# Side-chain swaps in a nanobody against a DUF4242 protein

The target was a DUF4242 domain-containing protein from Sphingobacteriaceae, possibly represented here by a single domain.

Target sequence: MENFPELNDSQVVLLRADVNTGHILDEEFNLAINEHQKVFTLFDAAEAALLFAKEILSKNPKVECVIYKKGRTMLYHITPENVHL

Starting nanobody (VHH): QVQLVESGGGSVQAGGSLRLSCAASGSISSINTVGWFRQAPGKEREGVAALNRILEETYYADSVKGRFTVSLDNAKNTVYLQMNSLKPEDTALYYCAAGGFSRPETIRPEDFAYWGQGTQVTVSA

Predicted structure:
Amino acid sequence: MENFPELNDSQVVLLRADVNTGHILDEEFNLAINEHQKVFTLFDAAEAALLFAKEILSKNPKVECVIYKKGRTMLYHITPENVHL
Amino acid sequence: QVQLVESGGGSVQAGGSLRLSCAASGSISSINTVGWFRQAPGKEREGVAALNRILEETYYADSVKGRFTVSLDNAKNTVYLQMNSLKPEDTALYYCAAGGFSRPETIRPEDFAYWGQGTQVTVSA
């Protein structure tokens, strides 16, 4: 799977996983088993990433998303259980 | 699918050391969190240590901090638990586990999808 991207203070990155198993998924929802697959989706602001995560889960109810900020800090963990809050 | 096989358990006197190994096969390269749980007789399974690959962070139960070290050899797909200064209370069946995006501080058995069969660690006084 690709390396964690360098972020500035406002940027965040979204990662997808299978909610039942924790397998990381690429941007096409395939298992991320090699380094050529794109798994990180970059956003210039956390609000955009949150909206994108909610859209993903509306169409893919077995997917969860994690949003990281600079320094690899987990900012949000969006799951089917909390996506409507 | 992921298969996990633990090894390295055994009997040791208090103050001794053991190193557990967990050989992983299948699609482990897409799994973010790997770790170790233990279960003593009559007790619930508890988290011991975990490694989050994306965050590059490790988590330890308070009871093992400073004595146990979790590590990963990516080339061998093998997770290790180095256990030093062992105590009788560390006696348990130790399980390797994989899965989950849960924060390390809240490692729960229900967040992990894949489990090994366990390896027994017995620490005598």
């Amino acid at each position: 799977m690709e390396n964690f991207p360098e972020l500035n203070d406002s940027q965040v990155v979204l990662l997808r996983a299978d909610v039942n198993t924790g397998h990381i998924l690429d941007e096409e929802f395939n298992l991320a088993i090699n380094e050529h697959q794109k798994v990180f989706t970059l956003f210039d602001a956390a609000e955009a990433a949150l909206l994108f995560a909610k859209e993903i889960l509306s169409k893919n109810p077995k997917v969860e998303c994690v949003i990281y900020k600079k320094g690899r800090t987990m900012l949000y963990h969006i799951t089917p259980e909390n996506v409507h809050l | 699918q992921v298969q996990l096989v633990e090894s390295g358990g055994g009997s040791v006197q208090a103050g001794g050391s053991l190193r557990l190994s967990c050989a992983a096969s299948g699609s482990i390269s897409s799994i973010n969190t790997v770790g170790w749980f233990r279960q003593a007789p009559g007790k619930e399974r508890e988290g011991v240590a975990a490694l989050n690959r994306i965050l590059e962070e490790t988590y330890y139960a308070d009871s093992v901090k400073g004595r146990f070290t979790v590590s990963l050899d990516n080339a061998k797909n093998t997770v290790y638990l180095q256990m030093n200064s062992l105590k009788p209370e560390d006696t348990a069946l130790y399980y390797c586990a994989a899965g989950g995006f849960s924060r390390p501080e809240t490692i729960r058995p229900e967040d992990f999808a894949y489990w090994g069969q366990g390896t027994q660690v017995t620490v005598s006084a």

The target's site combined strand residues, including L15, A17, V66, Y68 and R72, with loop residues, notably T21 through I24. The nanobody reached it with all three CDR loops. Numbering runs sequentially along each chain and follows no antibody scheme.

Every structure was computed and every binding outcome inferred from those models, with nothing measured. Each round began from the working design, the best one so far.

## Round 1: F101H and S102T

In the binder's CDR3, F101 lay against target L15, A17, I24, E64 and V66, while S102 had no consistent partner. With both swaps, predicted affinity increased, and the pair entered the working design.

H101 kept target A17, I24 and V66, gave up L15 and E64, and hydrogen-bonded to the G22 backbone. T102 only grazed target M74. Histidine offers a flat ring with polar nitrogens, which plausibly suited a nonpolar patch bordered by backbone, although neither swap was tested alone.

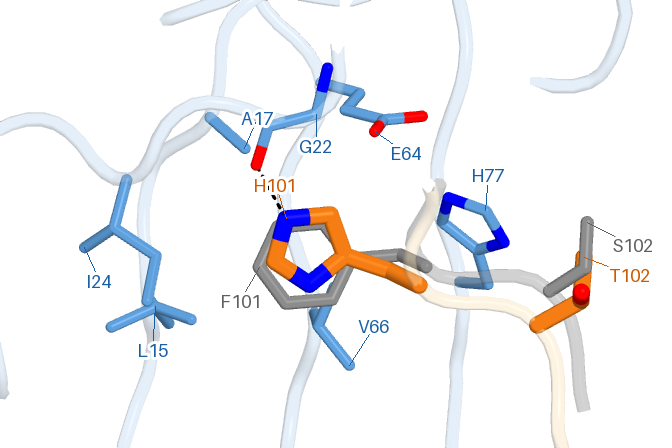
F101H and S102T near target A17, G22, I24 and V66, with old side chains gray, new ones orange and target residues blue. These views use one predicted model apiece and draw its polar contacts as dashes; the discussion ignores those that don't recur across predictions.

## Round 2: G99K and A113T

Binder G99 brushed target T21, and A113, also in CDR3, rested against it. The variant was predicted to bind far worse.

No reliable bound arrangement emerged, so new contacts could not be read. Both swaps added bulk near T21, and either could have crowded it.

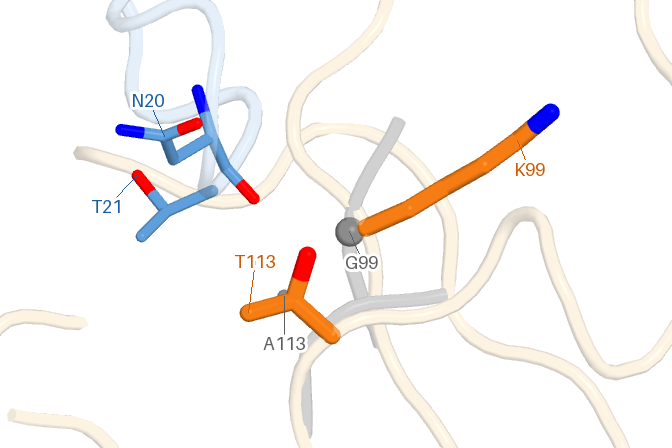
G99K and A113T beside target N20 and T21, overlaid on the working design's pose.

## Round 3: S30I

In CDR1, binder S30 hydrogen-bonded to target H23, and its backbone bonded to that of target I24. The modelled interaction got much weaker with isoleucine.

The nanobody's placement became uncertain. Isoleucine has no hydroxyl to offer H23, and its bulk may have obstructed the close backbone pairing.

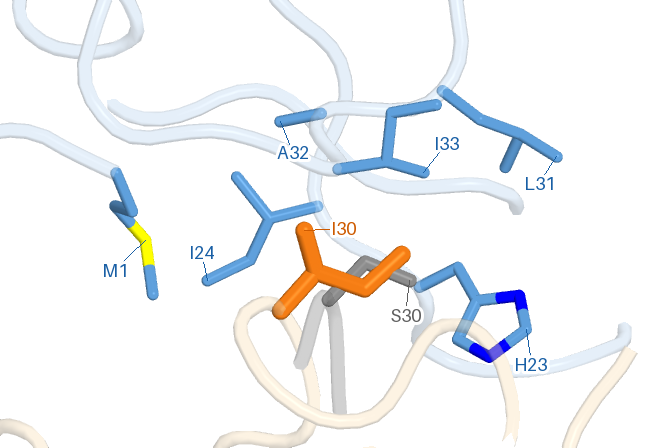
S30I among target H23, I24, L31 and A32.

## Round 4: S30V

Valine, a smaller hydrophobic residue, replaced the same binder serine, the partner of target H23 and I24. It underperformed badly in silico.

The model again found no dependable docking. Being smaller than isoleucine was not enough, perhaps because valine is also branched and cannot hydrogen-bond through its side chain.

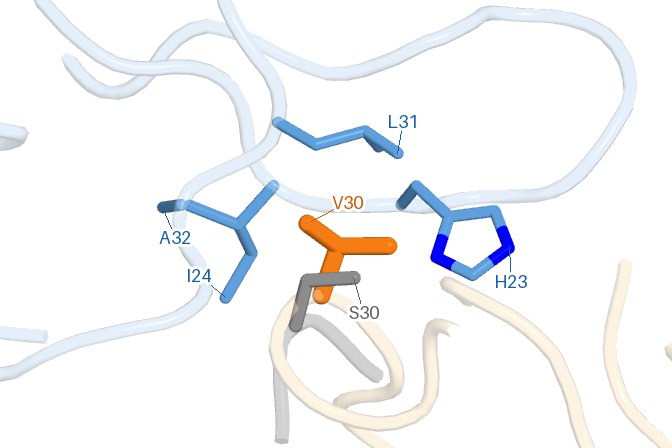
S30V near target H23 and I24, overlaid on the working design's pose.

## Round 5: S30M and E56Q

Binder S30, bonded to target H23 and I24, changed together with CDR2 residue E56, which formed a salt bridge with target R72. This design was expected to be a much weaker binder.

Its complex was too uncertain to interpret. Methionine removed the hydroxyl and glutamine removed the negative charge, so either swap could have been responsible.

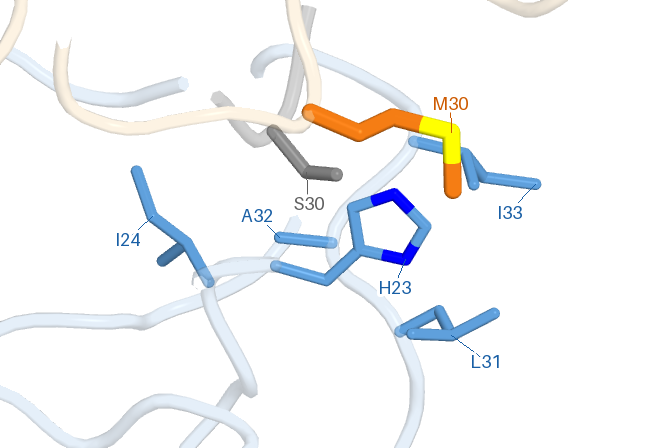
S30M near target H23, I24 and L31.

## Round 6: L55M and E56I

In CDR2, binder L55 leaned on target Y68 and R72, while E56 paired with the charge of R72. Predicted affinity decreased sharply.

No trustworthy pose was obtained. Methionine preserved hydrophobic character, whereas isoleucine could not form a salt bridge. That made E56I the likelier cause, though this round could not separate them.

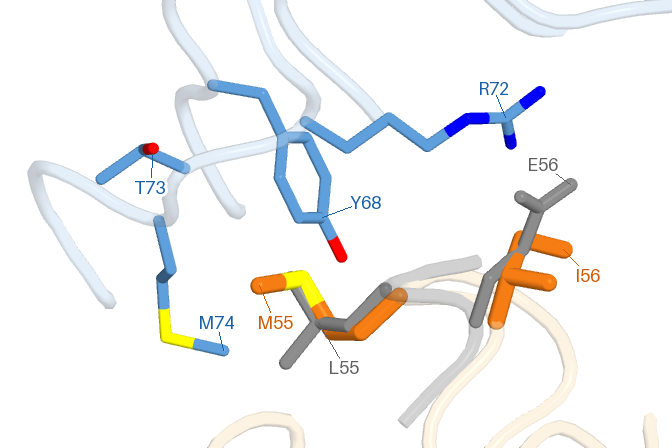
L55M and E56I by target Y68, R72 and M74, overlaid on the working design's pose.

## Round 7: G99T

This swap changed only binder G99, which lightly touched target T21. The nanobody was predicted to bind far worse.

It could not be placed with confidence. Glycine takes little room and permits backbone angles that other residues resist, so it may have shaped CDR3 despite its slight contact. The same explanation would fit round 2.

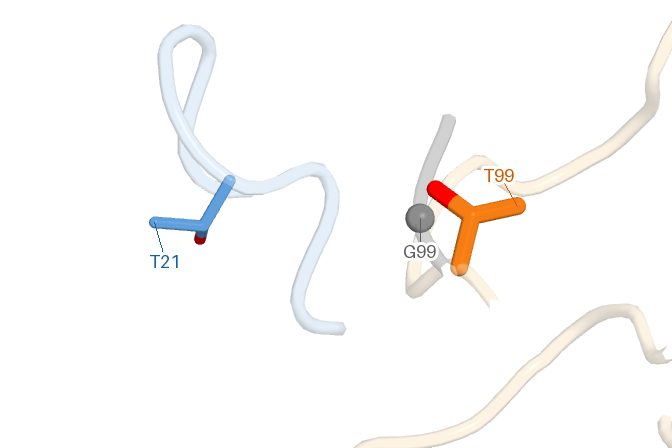
G99T beside target T21.

## Round 8: S29F

Binder S29, in CDR1, hydrogen-bonded to the backbone of target I33. With phenylalanine there, the modelled interaction became much weaker.

F29 settled against target I33 and N34, but the hydrogen bond disappeared. Farther away, binder H101 lost target A17 and G22, including its backbone bond. Accommodating the rigid ring may have shifted the nanobody at the expense of CDR3.

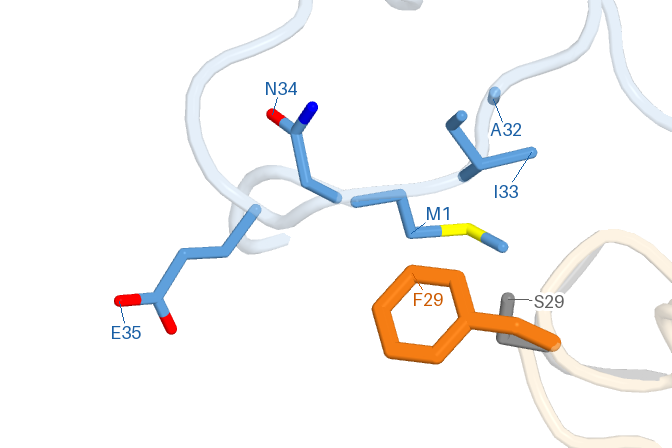
S29F near target A32, I33 and N34.

## Round 9: H101D and A113D

Binder H101 touched target A17, I24 and V66 and bonded to G22, while A113 met T21. The double aspartate variant fell far behind the working design in silico.

The prediction yielded no credible complex. Burying a charge against nonpolar residues is costly, and target E64 might have repelled D101, but D113 could also have contributed.

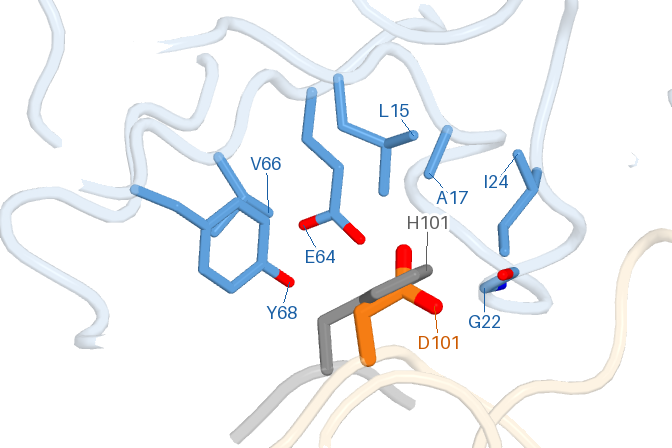
H101D near target A17, E64 and V66, overlaid on the working design's pose.

## Round 10: Y114G

Binder Y114, at the end of CDR3, lay against target T21 and H23 and hydrogen-bonded to H23. Predicted affinity dropped steeply with glycine.

The binding geometry was left unresolved. Removing the side chain took away both an aromatic surface and a hydroxyl, and may have loosened the loop too.

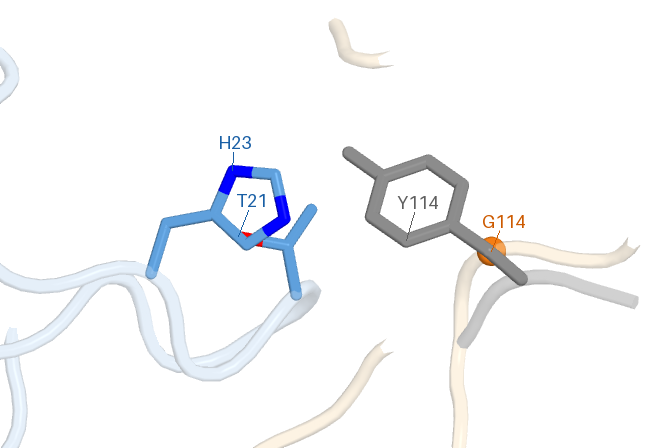
Y114G beside target T21 and H23.

## Round 11: G99L and G100S

Both binder glycines skimmed target T21, and G100 also brushed G22. The result was expected to be a far weaker binder.

No convincing pose appeared. Every replacement of G99 so far had fared similarly, consistent with a need for space or glycine's backbone freedom. The effect of G100S itself remained unknown.

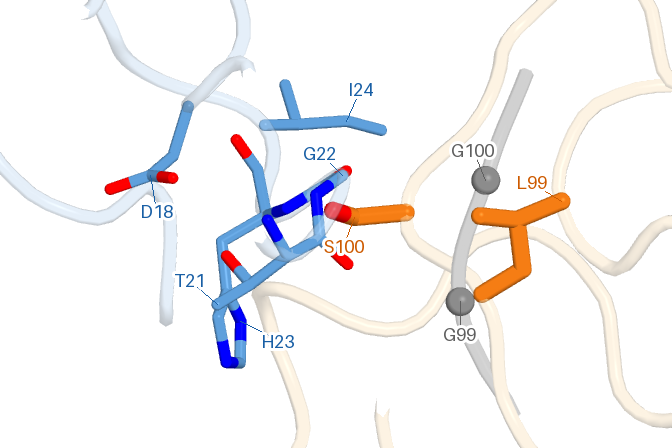
G99L and G100S near target T21, G22 and H23, overlaid on the working design's pose.

## Round 12: S30T and L55F

Binder S30 bonded to target H23 and I24, and L55 contacted Y68 and R72. Together, the swaps greatly weakened the modelled interaction.

The nanobody's position was again doubtful. Threonine retained a hydroxyl, so its extra methyl group may have crowded position 30, but the larger ring at 55 could equally have been responsible.

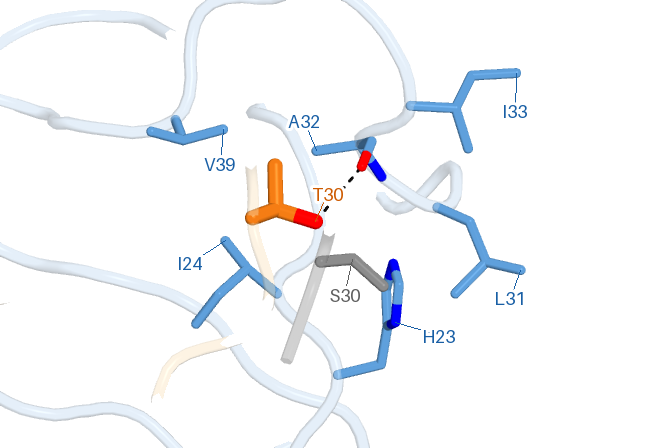
S30T among target H23, I24, L31 and A32.

## Round 13: H101I and A113D

Binder H101, which bonded to target G22 beside the nonpolar patch, changed along with A113, the neighbor of target T21. This combination was predicted to bind much worse.

The model offered no reliable contacts. Isoleucine lacked both the ring and its hydrogen bond, yet A113D was shared with round 9 and might explain both results.

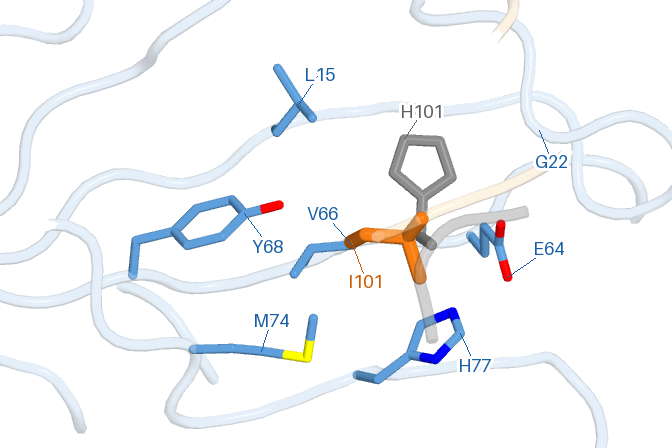
H101I near target L15, G22 and V66, overlaid on the working design's pose.

## Round 14: S29R and R103N

Binder S29 bonded to the target I33 backbone, and R103, in CDR3, rested against target M74. Predicted affinity was essentially unchanged, and the working design stayed.

R29 only grazed target M1, A32 and I33, while N103 had no lasting contact. Unless the swaps offset each other, the S29 hydrogen bond was dispensable, pointing to phenylalanine's rigid bulk as the trouble in round 8.

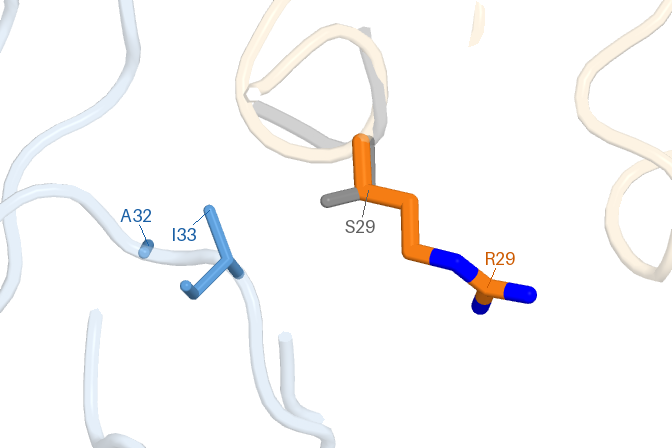
S29R beside target A32 and I33.

## Round 15: I54T and H101R

Binder I54, in CDR2, nestled against target F4, I24 and Y68, with a backbone hydrogen bond to R72. H101 contacted target A17, G22, I24 and V66. The variant underperformed by a wide margin in silico.

Its docking was uncertain. Threonine offered less hydrophobic surface and arginine brought a long, charged chain to a largely nonpolar patch, so either might have been harmful.

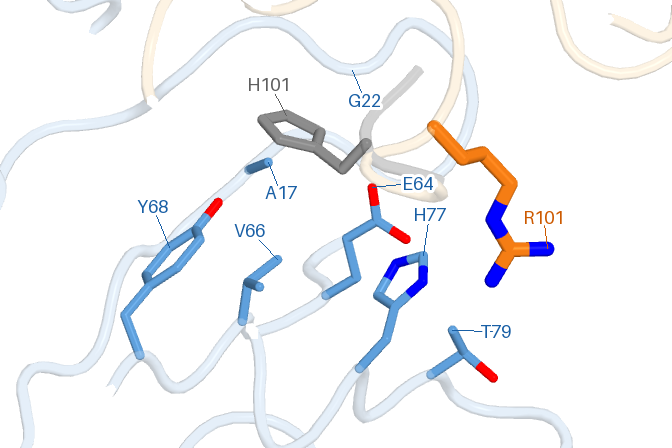
H101R near target A17, E64 and V66, overlaid on the working design's pose.

## Round 16: L55M

Binder L55, lying against target Y68 and R72, was the only residue changed. The variant was expected to be a much stronger binder and became the working design.

M55 kept target Y68 and exchanged R72 for M74, while binder I54 lost its contact with target I24. Methionine's flexible, unbranched chain probably fitted between Y68 and M74 better than leucine could. This also implicated E56I, alone or in combination, in round 6.

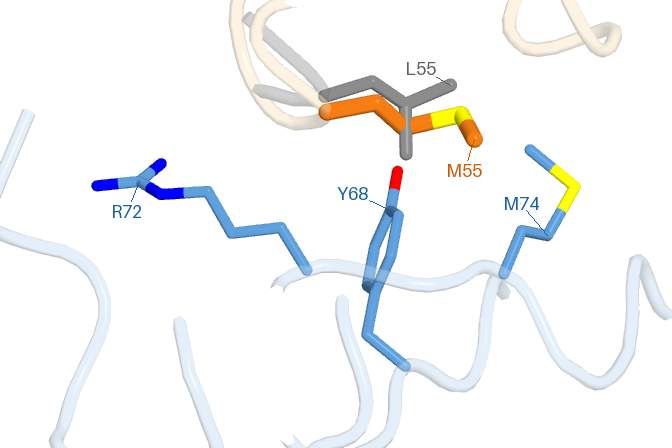
L55M among target Y68, R72 and M74.

## Round 17: R103N and A113Y

Binder R103 now both touched target M74 and hydrogen-bonded to its backbone, while A113 still met target T21. The variant was predicted to bind worse, and neither swap was kept.

Y113 reached target N20 as well as T21, and binder I54 gained L15, but N103 made no steady contact. Losing the newer M74 bond could explain the difference from round 14, although tyrosine might itself have been unfavorable.

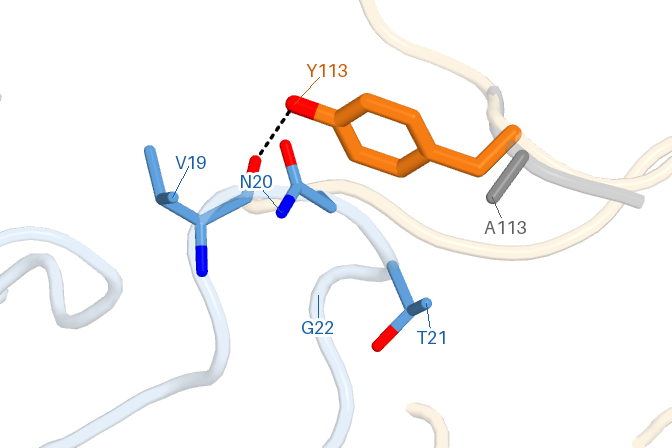
A113Y near target N20, T21 and G22.

## What the predictions favor

The best design carried F101H, S102T and L55M. It had a confidently modelled interface and was predicted to bind far better than the starting nanobody.

Final sequence: QVQLVESGGGSVQAGGSLRLSCAASGSISSINTVGWFRQAPGKEREGVAALNRIMEETYYADSVKGRFTVSLDNAKNTVYLQMNSLKPEDTALYYCAAGGHTRPETIRPEDFAYWGQGTQVTVSA

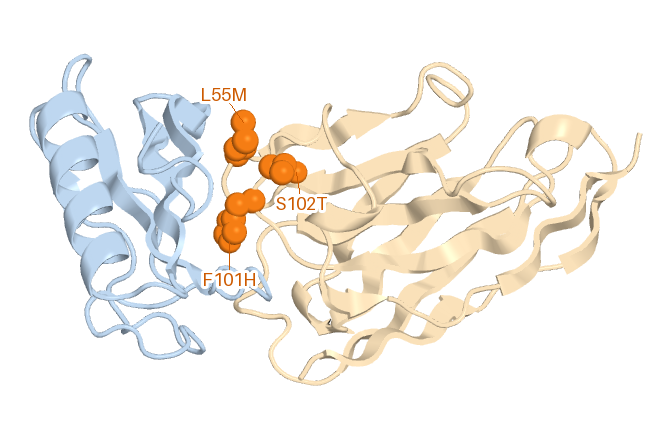
The final complex, with the target pale blue, the binder pale orange and side chains changed from the start as orange spheres.

Along the target's T21 to I24 loop, the predictions favor a small hydrogen-bonding serine at binder position 30, glycine at 99 and tyrosine at 114, each supported by single swaps. They also favor histidine at 101, covering target A17 and V66 while bonding to G22, though its benefit was never separated from that of T102.

Around target Y68, R72 and M74, the clearest preference is for flexible, hydrophobic methionine at binder position 55. Paired swaps more tentatively support hydrophobic I54, acidic E56 opposite target R72, long R103 reaching target M74, and small A113 beside target T21.

The models argue against hydrophobic replacements at binder position 30, added bulk at 99, phenylalanine at 29 and stripping the side chain from 114. With less certainty, they discourage a charge at 101 or 113 and losing the charge at 56.